Antibody design against a methylated-DNA-[protein]-cysteine S-methyltransferase DNA-binding domain

This site posed a mixed chemical problem: acidic and hydrophobic side chains lay side by side along a helix and its neighbouring loops. A binder had to cover the greasy surface without leaving buried charges unpaired. The target was a gammaproteobacterial protein containing a methylated-DNA-[protein]-cysteine S-methyltransferase DNA-binding domain, and the binder was an antibody Fv. Nothing was made or tested; all structures and binding effects were computed.

Target sequence: MDIEKETLIYTVIAGIPAGKVASYGQVATLAGFPQNSRLVGRLLKIMPSDSVIPWHRVVNSQGKIAFPVGSNKYQEQRQKLLFEGVLFKNDKVNMRECRWQ

Starting design: VH: EVQLVESGGGVVQPGGSLRLSCAVSGFTSILPLDHWVRQAPGKGLDWVSLILSYVNKTYYADSVKGRFTISRDSSKNSLYLQMNSLRTEDTALYYCAKGDLNGRNPRRLGLEIWGQGTMVTVSS VL: DIQMTQSPSSLSASVGDRVTITCRASQSIGSSLNWYQQKPGKAPKLLIYVASKLQSGVPSRFSGSGSGTDFTLTISSLQPEDFATYYCQQVKSSPITFGPGTKVDIK

Predicted complex (target, then binder):
Amino acid sequence: MDIEKETLIYTVIAGIPAGKVASYGQVATLAGFPQNSRLVGRLLKIMPSDSVIPWHRVVNSQGKIAFPVGSNKYQEQRQKLLFEGVLFKNDKVNMRECRWQ
Amino acid sequence: EVQLVESGGGVVQPGGSLRLSCAVSGFTSILPLDHWVRQAPGKGLDWVSLILSYVNKTYYADSVKGRFTISRDSSKNSLYLQMNSLRTEDTALYYCAKGDLNGRNPRRLGLEIWGQGTMVTVSS
Amino acid sequence: DIQMTQSPSSLSASVGDRVTITCRASQSIGSSLNWYQQKPGKAPKLLIYVASKLQSGVPSRFSGSGSGTDFTLTISSLQPEDFATYYCQQVKSSPITFGPGTKVDIK
């Protein structure tokens, strides 16, 4: 694992404000690695369980949560976003209002 | 202004243990990227360890793996290095150092802020 | 592990000279290289990051270039305060490694 990419990607994610979301591609681009959006997803999957970074603020480019609808992880992410004031229309985040930057 | 102050150095015998501390003052970053770097007397810089504290990911030089543990206590705004099974080749001035994590220009693991160092001497 | 070498190990120069220090990585690190200056009794100071970007507060006489395996730090007109030891550092992969240093002395 490339320590530079890993460190920078986690750093970008940690900076996403409450009430905002970023796509996997946006995180990769802000970290300086626009070709590495899949790495963002993998790093979130393998991060330690005691991590406090706001993983829930990362969604896909359409504003959808990547976990299956009805899964425990889907519900956890949705509830964390709702608590922070993120707006949904059905299963999609309102990206016009809630996209970071 | 951010300042780093190391402490906990001293003289120990081979096989001994020490715990180094690095107190951070002046500014608290939400994205702490913390390093330990050492320098043996008259020698070059030798990277020891890194913690990305938000995800609790740690990285170590091969020469210290299994013997040294980096940790951070956010409630005390302090970085630690627990050093066990010390060897004479661990003798060095130990610095803590931080990179710029303000998010505007998030490149790099460049070490912008350094402490004064704390001396560890391992001798019989 | 990525080994870093520096050349020369030391040099003597006069104020006003152009000084060139090289750093080589044992495998490609892209542009993931930093340069530091260290004066005796002091902590290192970051000069250059991402191979070529000047850290805030560093004089413009310092510059960096290179990518891949070969990198150069240049001081265009050496000043009295520039006599120090210079280290490169790769940050591409763990373990992070420094070069052995280049000492720049007054002639």

Numbering runs sequentially along each chain. Binder residues are labelled heavy-chain or light-chain, and all others belong to the target.

1. In this model, heavy-chain Y54I appeared to leave binding no better or worse. The CDR-H2 tyrosine had rested against I53 and hydrogen-bonded through its backbone to S51 and V52. Isoleucine met A14 instead, perhaps trading one small hydrophobic patch for another. The starting design remained the working design.

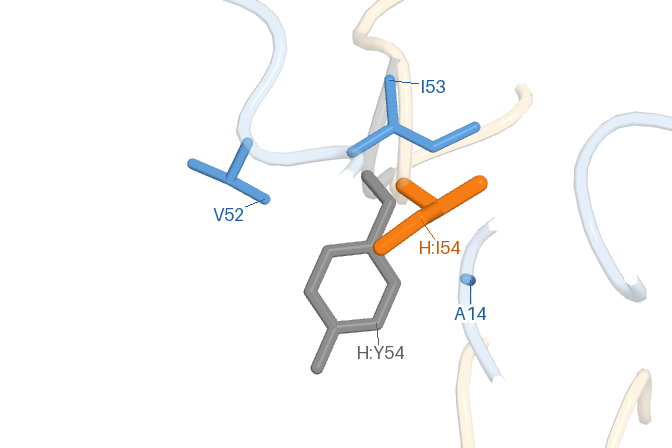
Heavy-chain Y54I near target A14, V52 and I53, with old side chains gray, new ones orange and target residues blue. Throughout, dashed lines are the polar contacts of just the one model drawn; some don't hold up in repeat predictions, and the text doesn't count them.

2. Heavy-chain K57H and P106I with light-chain V91T and K92Y would probably compromise binding severely, and were dropped. No reliable pose emerged. Heavy-chain K57 in CDR-H2 and light-chain K92 in CDR-L3 had formed salt bridges with E6 and D2, while the other two residues only grazed the target. Removing both positive charges from an acidic site was a plausible cause.

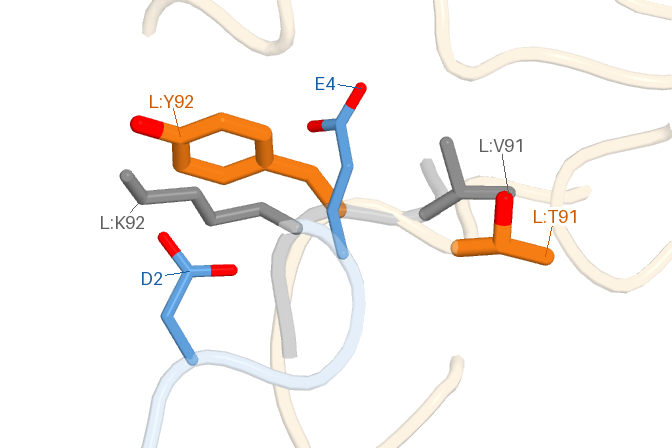
Light-chain K92Y and V91T near target D2 and E4.

3. After heavy-chain L109H and light-chain S93Y, the binder showed a predicted gain in affinity, and both entered the working design. The CDR-H3 histidine hydrogen-bonded to T7, where leucine had offered only nonpolar contact. The CDR-L3 tyrosine lay against D2, whereas serine had merely brushed I3. Either could have supplied the gain.

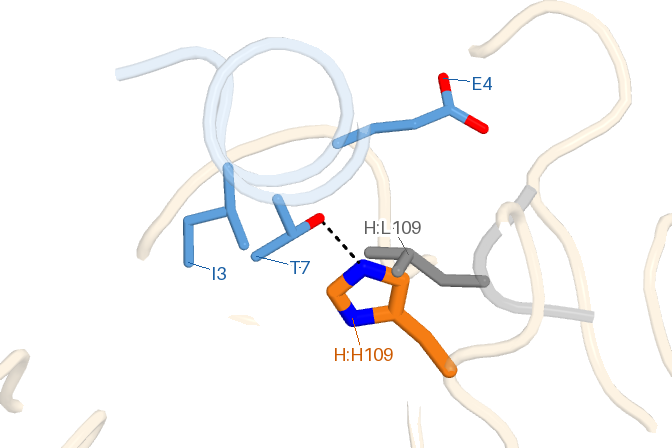
Heavy-chain L109H near target I3, E4 and T7.

4. Heavy-chain Y54W and L101Q with light-chain S32A and S94E appeared to leave modelled binding about level, and were not kept. Tryptophan reached T11 and A14, and the CDR-H3 glutamine shifted contact from T7 to T11. Alanine gave up a CDR-L1 hydrogen bond to E4, while the CDR-L3 glutamate lost packing with M1 and I3. Gains and losses may have cancelled.

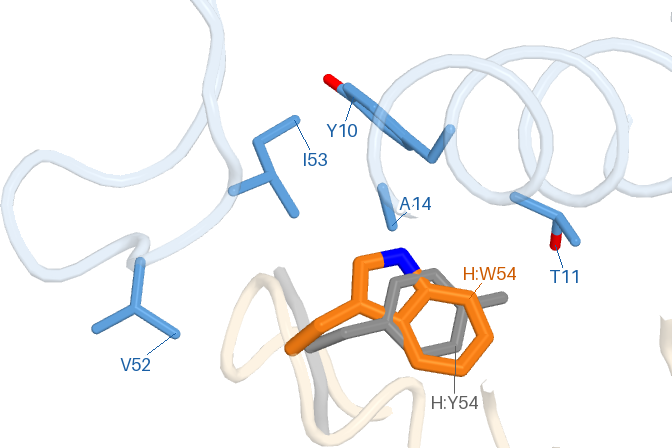
Heavy-chain Y54W near target Y10, T11, A14, V52 and I53, with the old binder laid onto the new pose.

5. Heavy-chain Y59F with light-chain S94W would probably weaken binding sharply, and was set aside. The complex could not be placed with confidence. Phenylalanine lacked the CDR-H2 hydroxyl that had bonded to E6, and tryptophan may have crowded M1 and I3, where serine had fitted closely. The two effects were not separated.

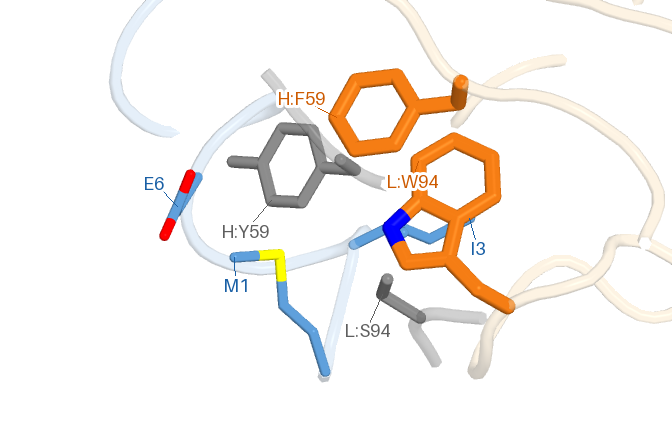
Light-chain S94W and heavy-chain Y59F near target M1, I3 and E6.

6. After heavy-chain Y54F, predicted affinity matched that of the working design, which stayed unchanged. Phenylalanine kept the contacts with Y10 and I53 and the backbone bond to S51, so the hydroxyl seemed dispensable in this setting.

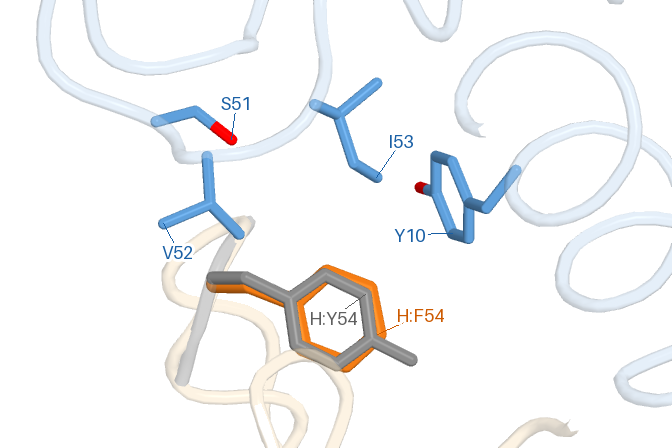
Heavy-chain Y54F near target Y10, S51, V52 and I53.

7. In this model, heavy-chain K57Y and L101Y with light-chain Y93F and S94V left binding far worse, and were discarded. No dependable pose was found. The E6 salt bridge was again removed, although changes at residues touching T7, D2, M1 and I3 could also have contributed.

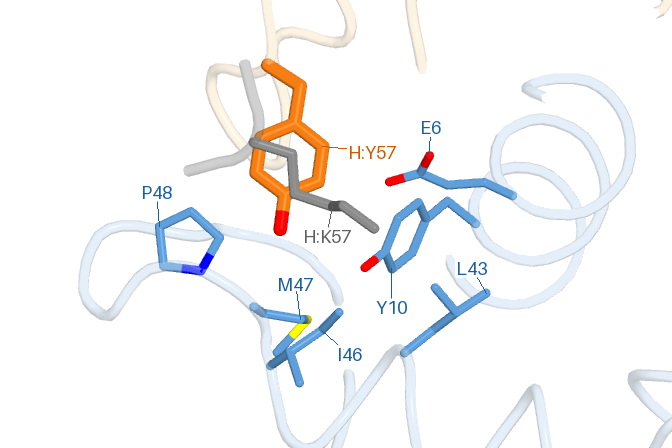
Heavy-chain K57Y near target E6, Y10, L43, I46, M47 and P48.

8. Heavy-chain L31I, L50I and Y54S with light-chain S94V would probably compromise binding, and were not adopted. The CDR-H1 isoleucine moved from I53 to Y10 and T11, and serine lost the ring's contact with Y10. The other two changes preserved their contacts. Poorer coverage of the Y10 and I53 patch may have been responsible.

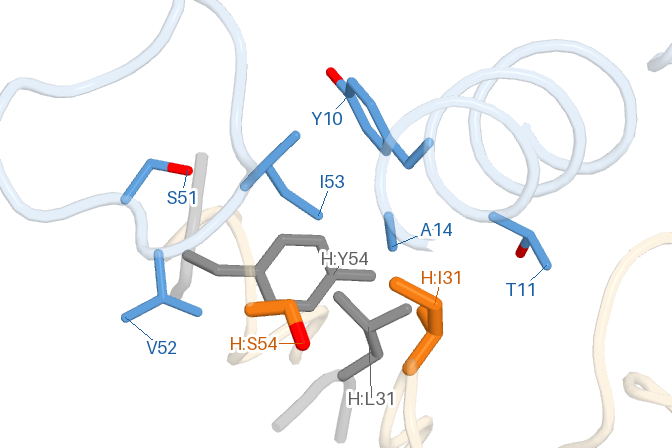
Heavy-chain Y54S and L31I near target Y10, T11, A14, S51, V52 and I53.

9. After heavy-chain R107W, the binder showed a predicted loss in affinity, so arginine stayed. Both side chains lay against L8 from CDR-H3, and the contacts did not explain the result. Losing positive charge near an acidic helix was one possibility.

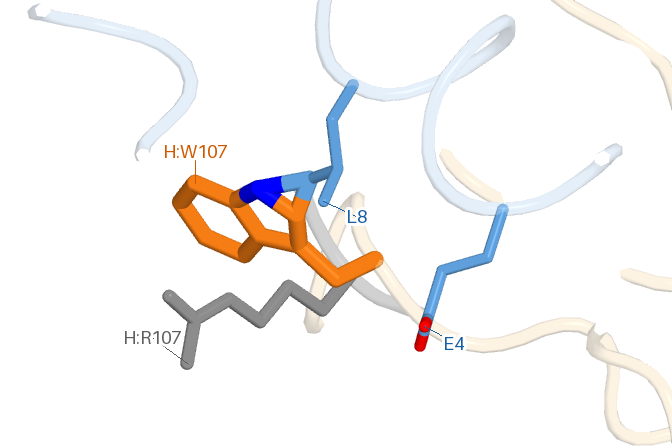
Heavy-chain R107W near target E4 and L8.

10. Heavy-chain L50R, K57I and R107F with light-chain Y93W appeared to leave modelled binding much worse, and were dropped. The pose was unresolved. Isoleucine could not pair with E6, and arginine put a charge where a CDR-H2 leucine had met hydrophobic I3. The new aromatics replaced residues touching L8 and D2. No single cause was isolated.

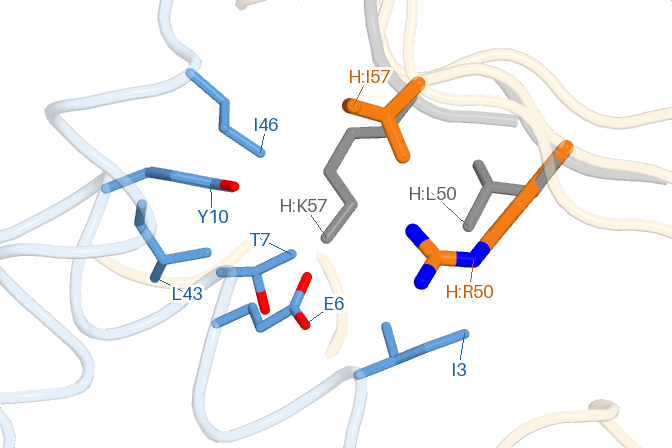
Heavy-chain K57I and L50R near target I3, E6, T7, Y10, L43 and I46, with the variant laid onto the earlier pose.

11. Heavy-chain Y54F with light-chain G30S would probably leave binding essentially untouched, and the pair was not kept. Phenylalanine again reproduced the tyrosine's contacts. The CDR-L1 serine only skimmed E4, apparently adding little over glycine.

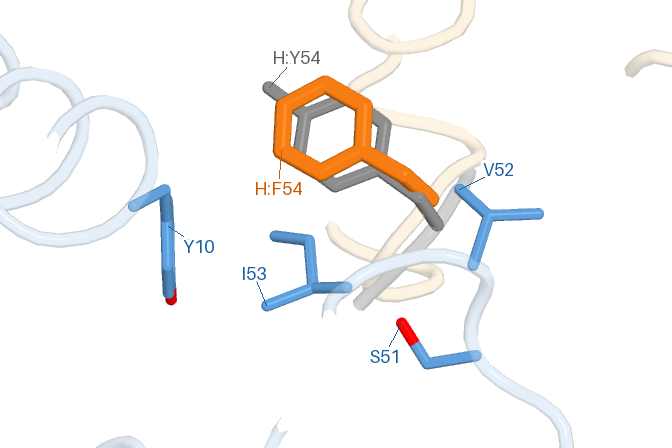
Heavy-chain Y54F near target Y10, S51, V52 and I53.

12. After heavy-chain I30D, Y54F and R108P with light-chain V91G, predicted affinity rose, and all four joined the working design. The CDR-H3 proline met L8, where arginine had made no lasting contact. The CDR-H1 aspartate and CDR-L3 glycine stayed marginal, near V52 and near I3 and E4. Because heavy-chain Y54F alone had been neutral, the gain probably involved the other changes, perhaps through loop shape.

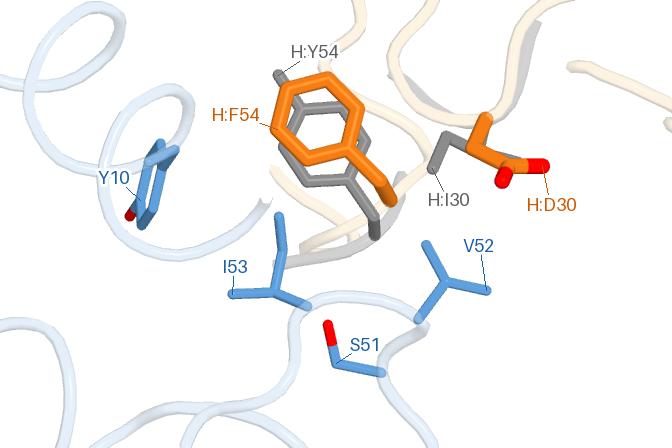
Heavy-chain Y54F and I30D near target Y10, S51, V52 and I53.

13. In this model, heavy-chain L52M, D100E and N105P with light-chain Q55E appeared to improve binding, and all were carried forward. The flexible CDR-H2 methionine spanned T7 and Y10, where leucine had reached only Y10. The other changes, in CDR-H3 and CDR-L2, stayed clear of the target. Heavy-chain D30 and L31 also settled against V52, and heavy-chain L101 against Y10, suggesting a closer overall fit.

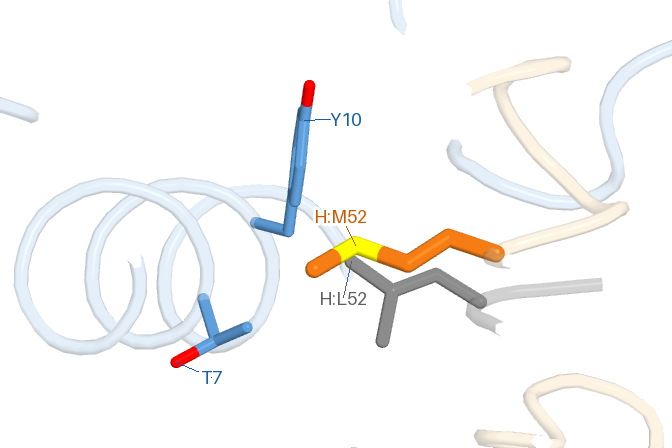
Heavy-chain L52M near target T7 and Y10.

14. Heavy-chain Y59R and H109G with light-chain S32D and G91S would probably impair binding greatly, and were rejected. The binder took a different pose, with none of these positions engaged. Hydrogen bonds to E6, T7, E4 and the I3 backbone disappeared. Glycine removed a side chain covering I3 and T7, and aspartate may have repelled E4.

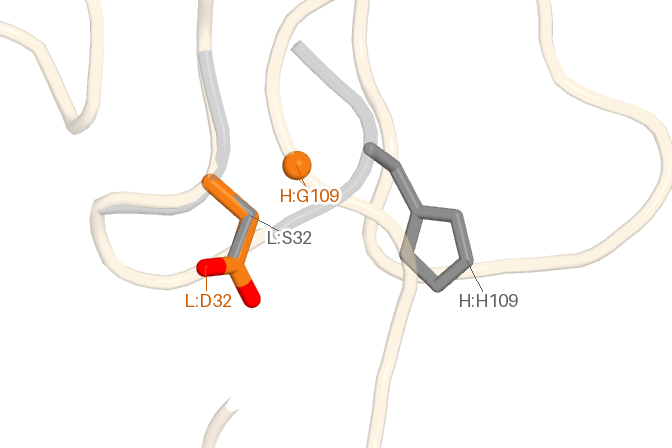
Heavy-chain H109G and light-chain S32D, with the old binder laid onto the new pose and no target residue close enough to draw.

15. After heavy-chain Y59L, predicted affinity was on a par with the working design, which kept tyrosine. Leucine still touched M1 but lost I3 and the E6 hydrogen bond. That bond therefore seemed inessential here, casting doubt on the missing hydroxyl as the sole cause in trial 5.

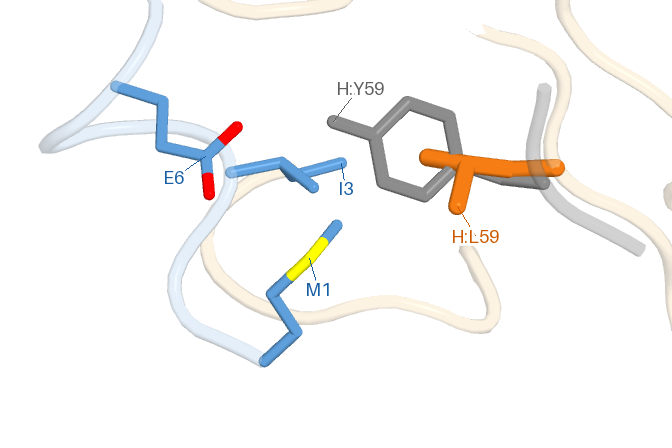
Heavy-chain Y59L near target M1, I3 and E6.

16. Heavy-chain F54Y appeared to leave the modelled binder better at binding, and tyrosine returned to the working design. It kept S51 and I53 but lost Y10, and no bond from its hydroxyl explained the gain. Heavy-chain N56 newly bonded to the I46 backbone, and the heavy-chain L101 backbone to T11. This exchange had been neutral earlier, so its benefit probably depended on the intervening changes.

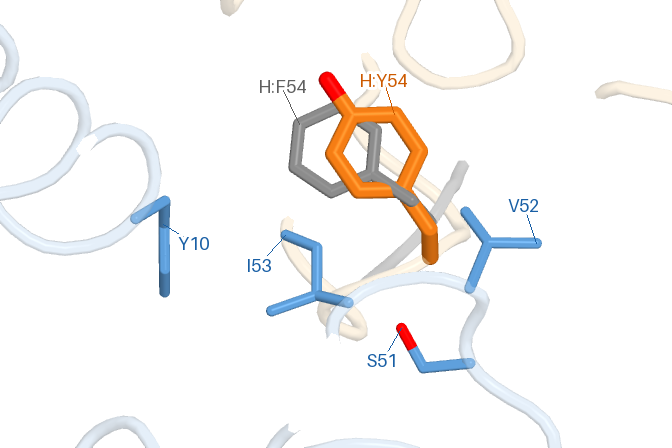
Heavy-chain F54Y near target Y10, S51, V52 and I53.

17. Heavy-chain L31K would probably compromise binding badly, so leucine stayed. It had covered V52 and I53 from CDR-H1, whereas lysine held no stable contact, and neighbouring contacts with V52, M47 and I46 also went. This hydrophobic patch apparently offered nothing to repay burying a charge.

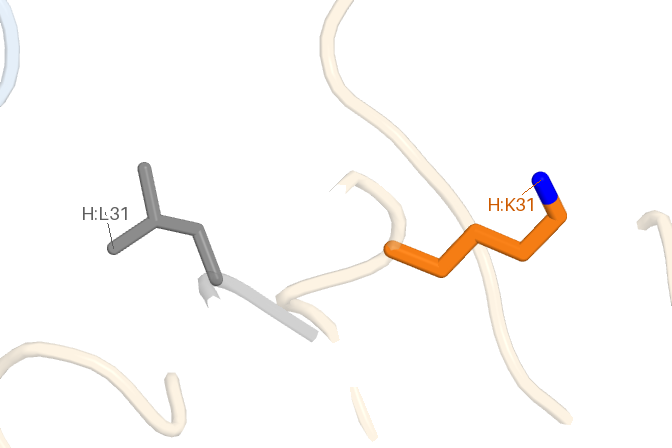
Heavy-chain L31K, with the old binder laid onto the new pose and no target residue close enough to draw.

18. After heavy-chain Y59D and P108H with light-chain K92V and S94T, predicted affinity fell steeply, and none was kept. Valine preserved the backbone bonds to I3 and E4 but lost the salt bridges to D2 and E4. Aspartate gave up I3 and E6, histidine made no lasting contact, and threonine favored M1 over I3. Removing positive charge while adding negative charge probably suited this acidic end poorly.

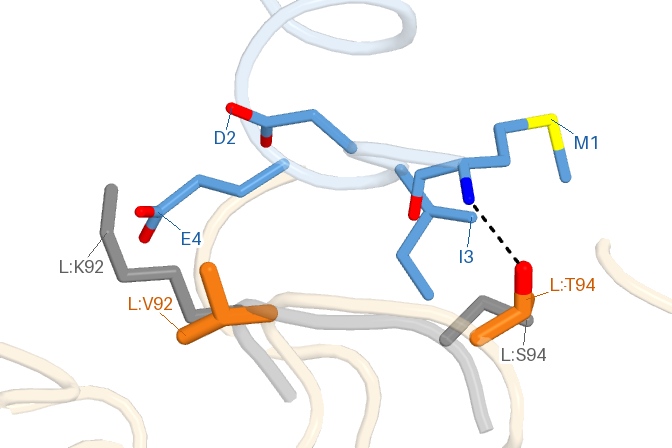
Light-chain K92V and S94T near target M1, D2, I3 and E4.

The best design came from trial 16, with a confidently modelled interface and far better predicted binding than the start. It carried heavy-chain I30D, L52M, D100E, N105P, R108P and L109H, and light-chain Q55E, V91G and S93Y.

Final design: VH: EVQLVESGGGVVQPGGSLRLSCAVSGFTSDLPLDHWVRQAPGKGLDWVSLIMSYVNKTYYADSVKGRFTISRDSSKNSLYLQMNSLRTEDTALYYCAKGELNGRPPRPHGLEIWGQGTMVTVSS VL: DIQMTQSPSSLSASVGDRVTITCRASQSIGSSLNWYQQKPGKAPKLLIYVASKLESGVPSRFSGSGSGTDFTLTISSLQPEDFATYYCQQGKYSPITFGPGTKVDIK

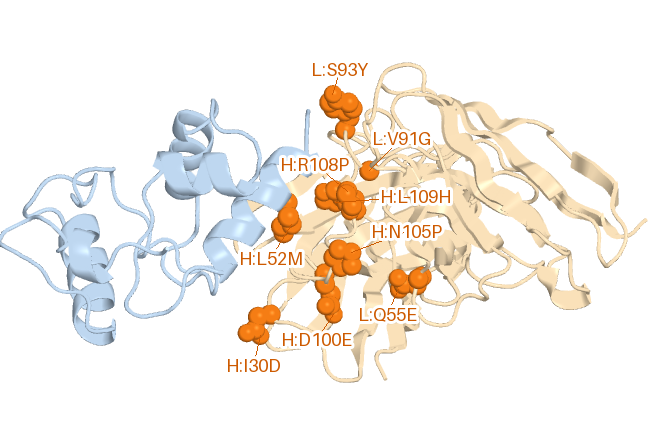
The final complex, with the target pale blue, the binder pale orange and side chains that differ from the start as orange spheres.

At the acidic end, the predictions favored lysines at light-chain 92, facing D2 and E4, and heavy-chain 57, facing E6. Every variant lacking either fared far worse, though always alongside other changes. Light-chain S32 supplied a hydrogen bond to E4, while light-chain Y93 and S94 lay along the target's first residues. Along the helix, the favored combination placed heavy-chain H109 over I3 and T7, with heavy-chain M52 and L101 over T7 and Y10. Heavy-chain 59 accepted tyrosine or leucine beside M1.

At the hydrophobic loop, the predictions favored leucine at heavy-chain 31 against V52 and I53, and a sizeable, largely nonpolar residue at heavy-chain 54, ultimately tyrosine. The clearest changes to avoid were lysine at heavy-chain 31 and tryptophan in place of heavy-chain R107. Grouped changes also argued, less firmly, against aspartate near E4 or E6 and tryptophan at light-chain 94.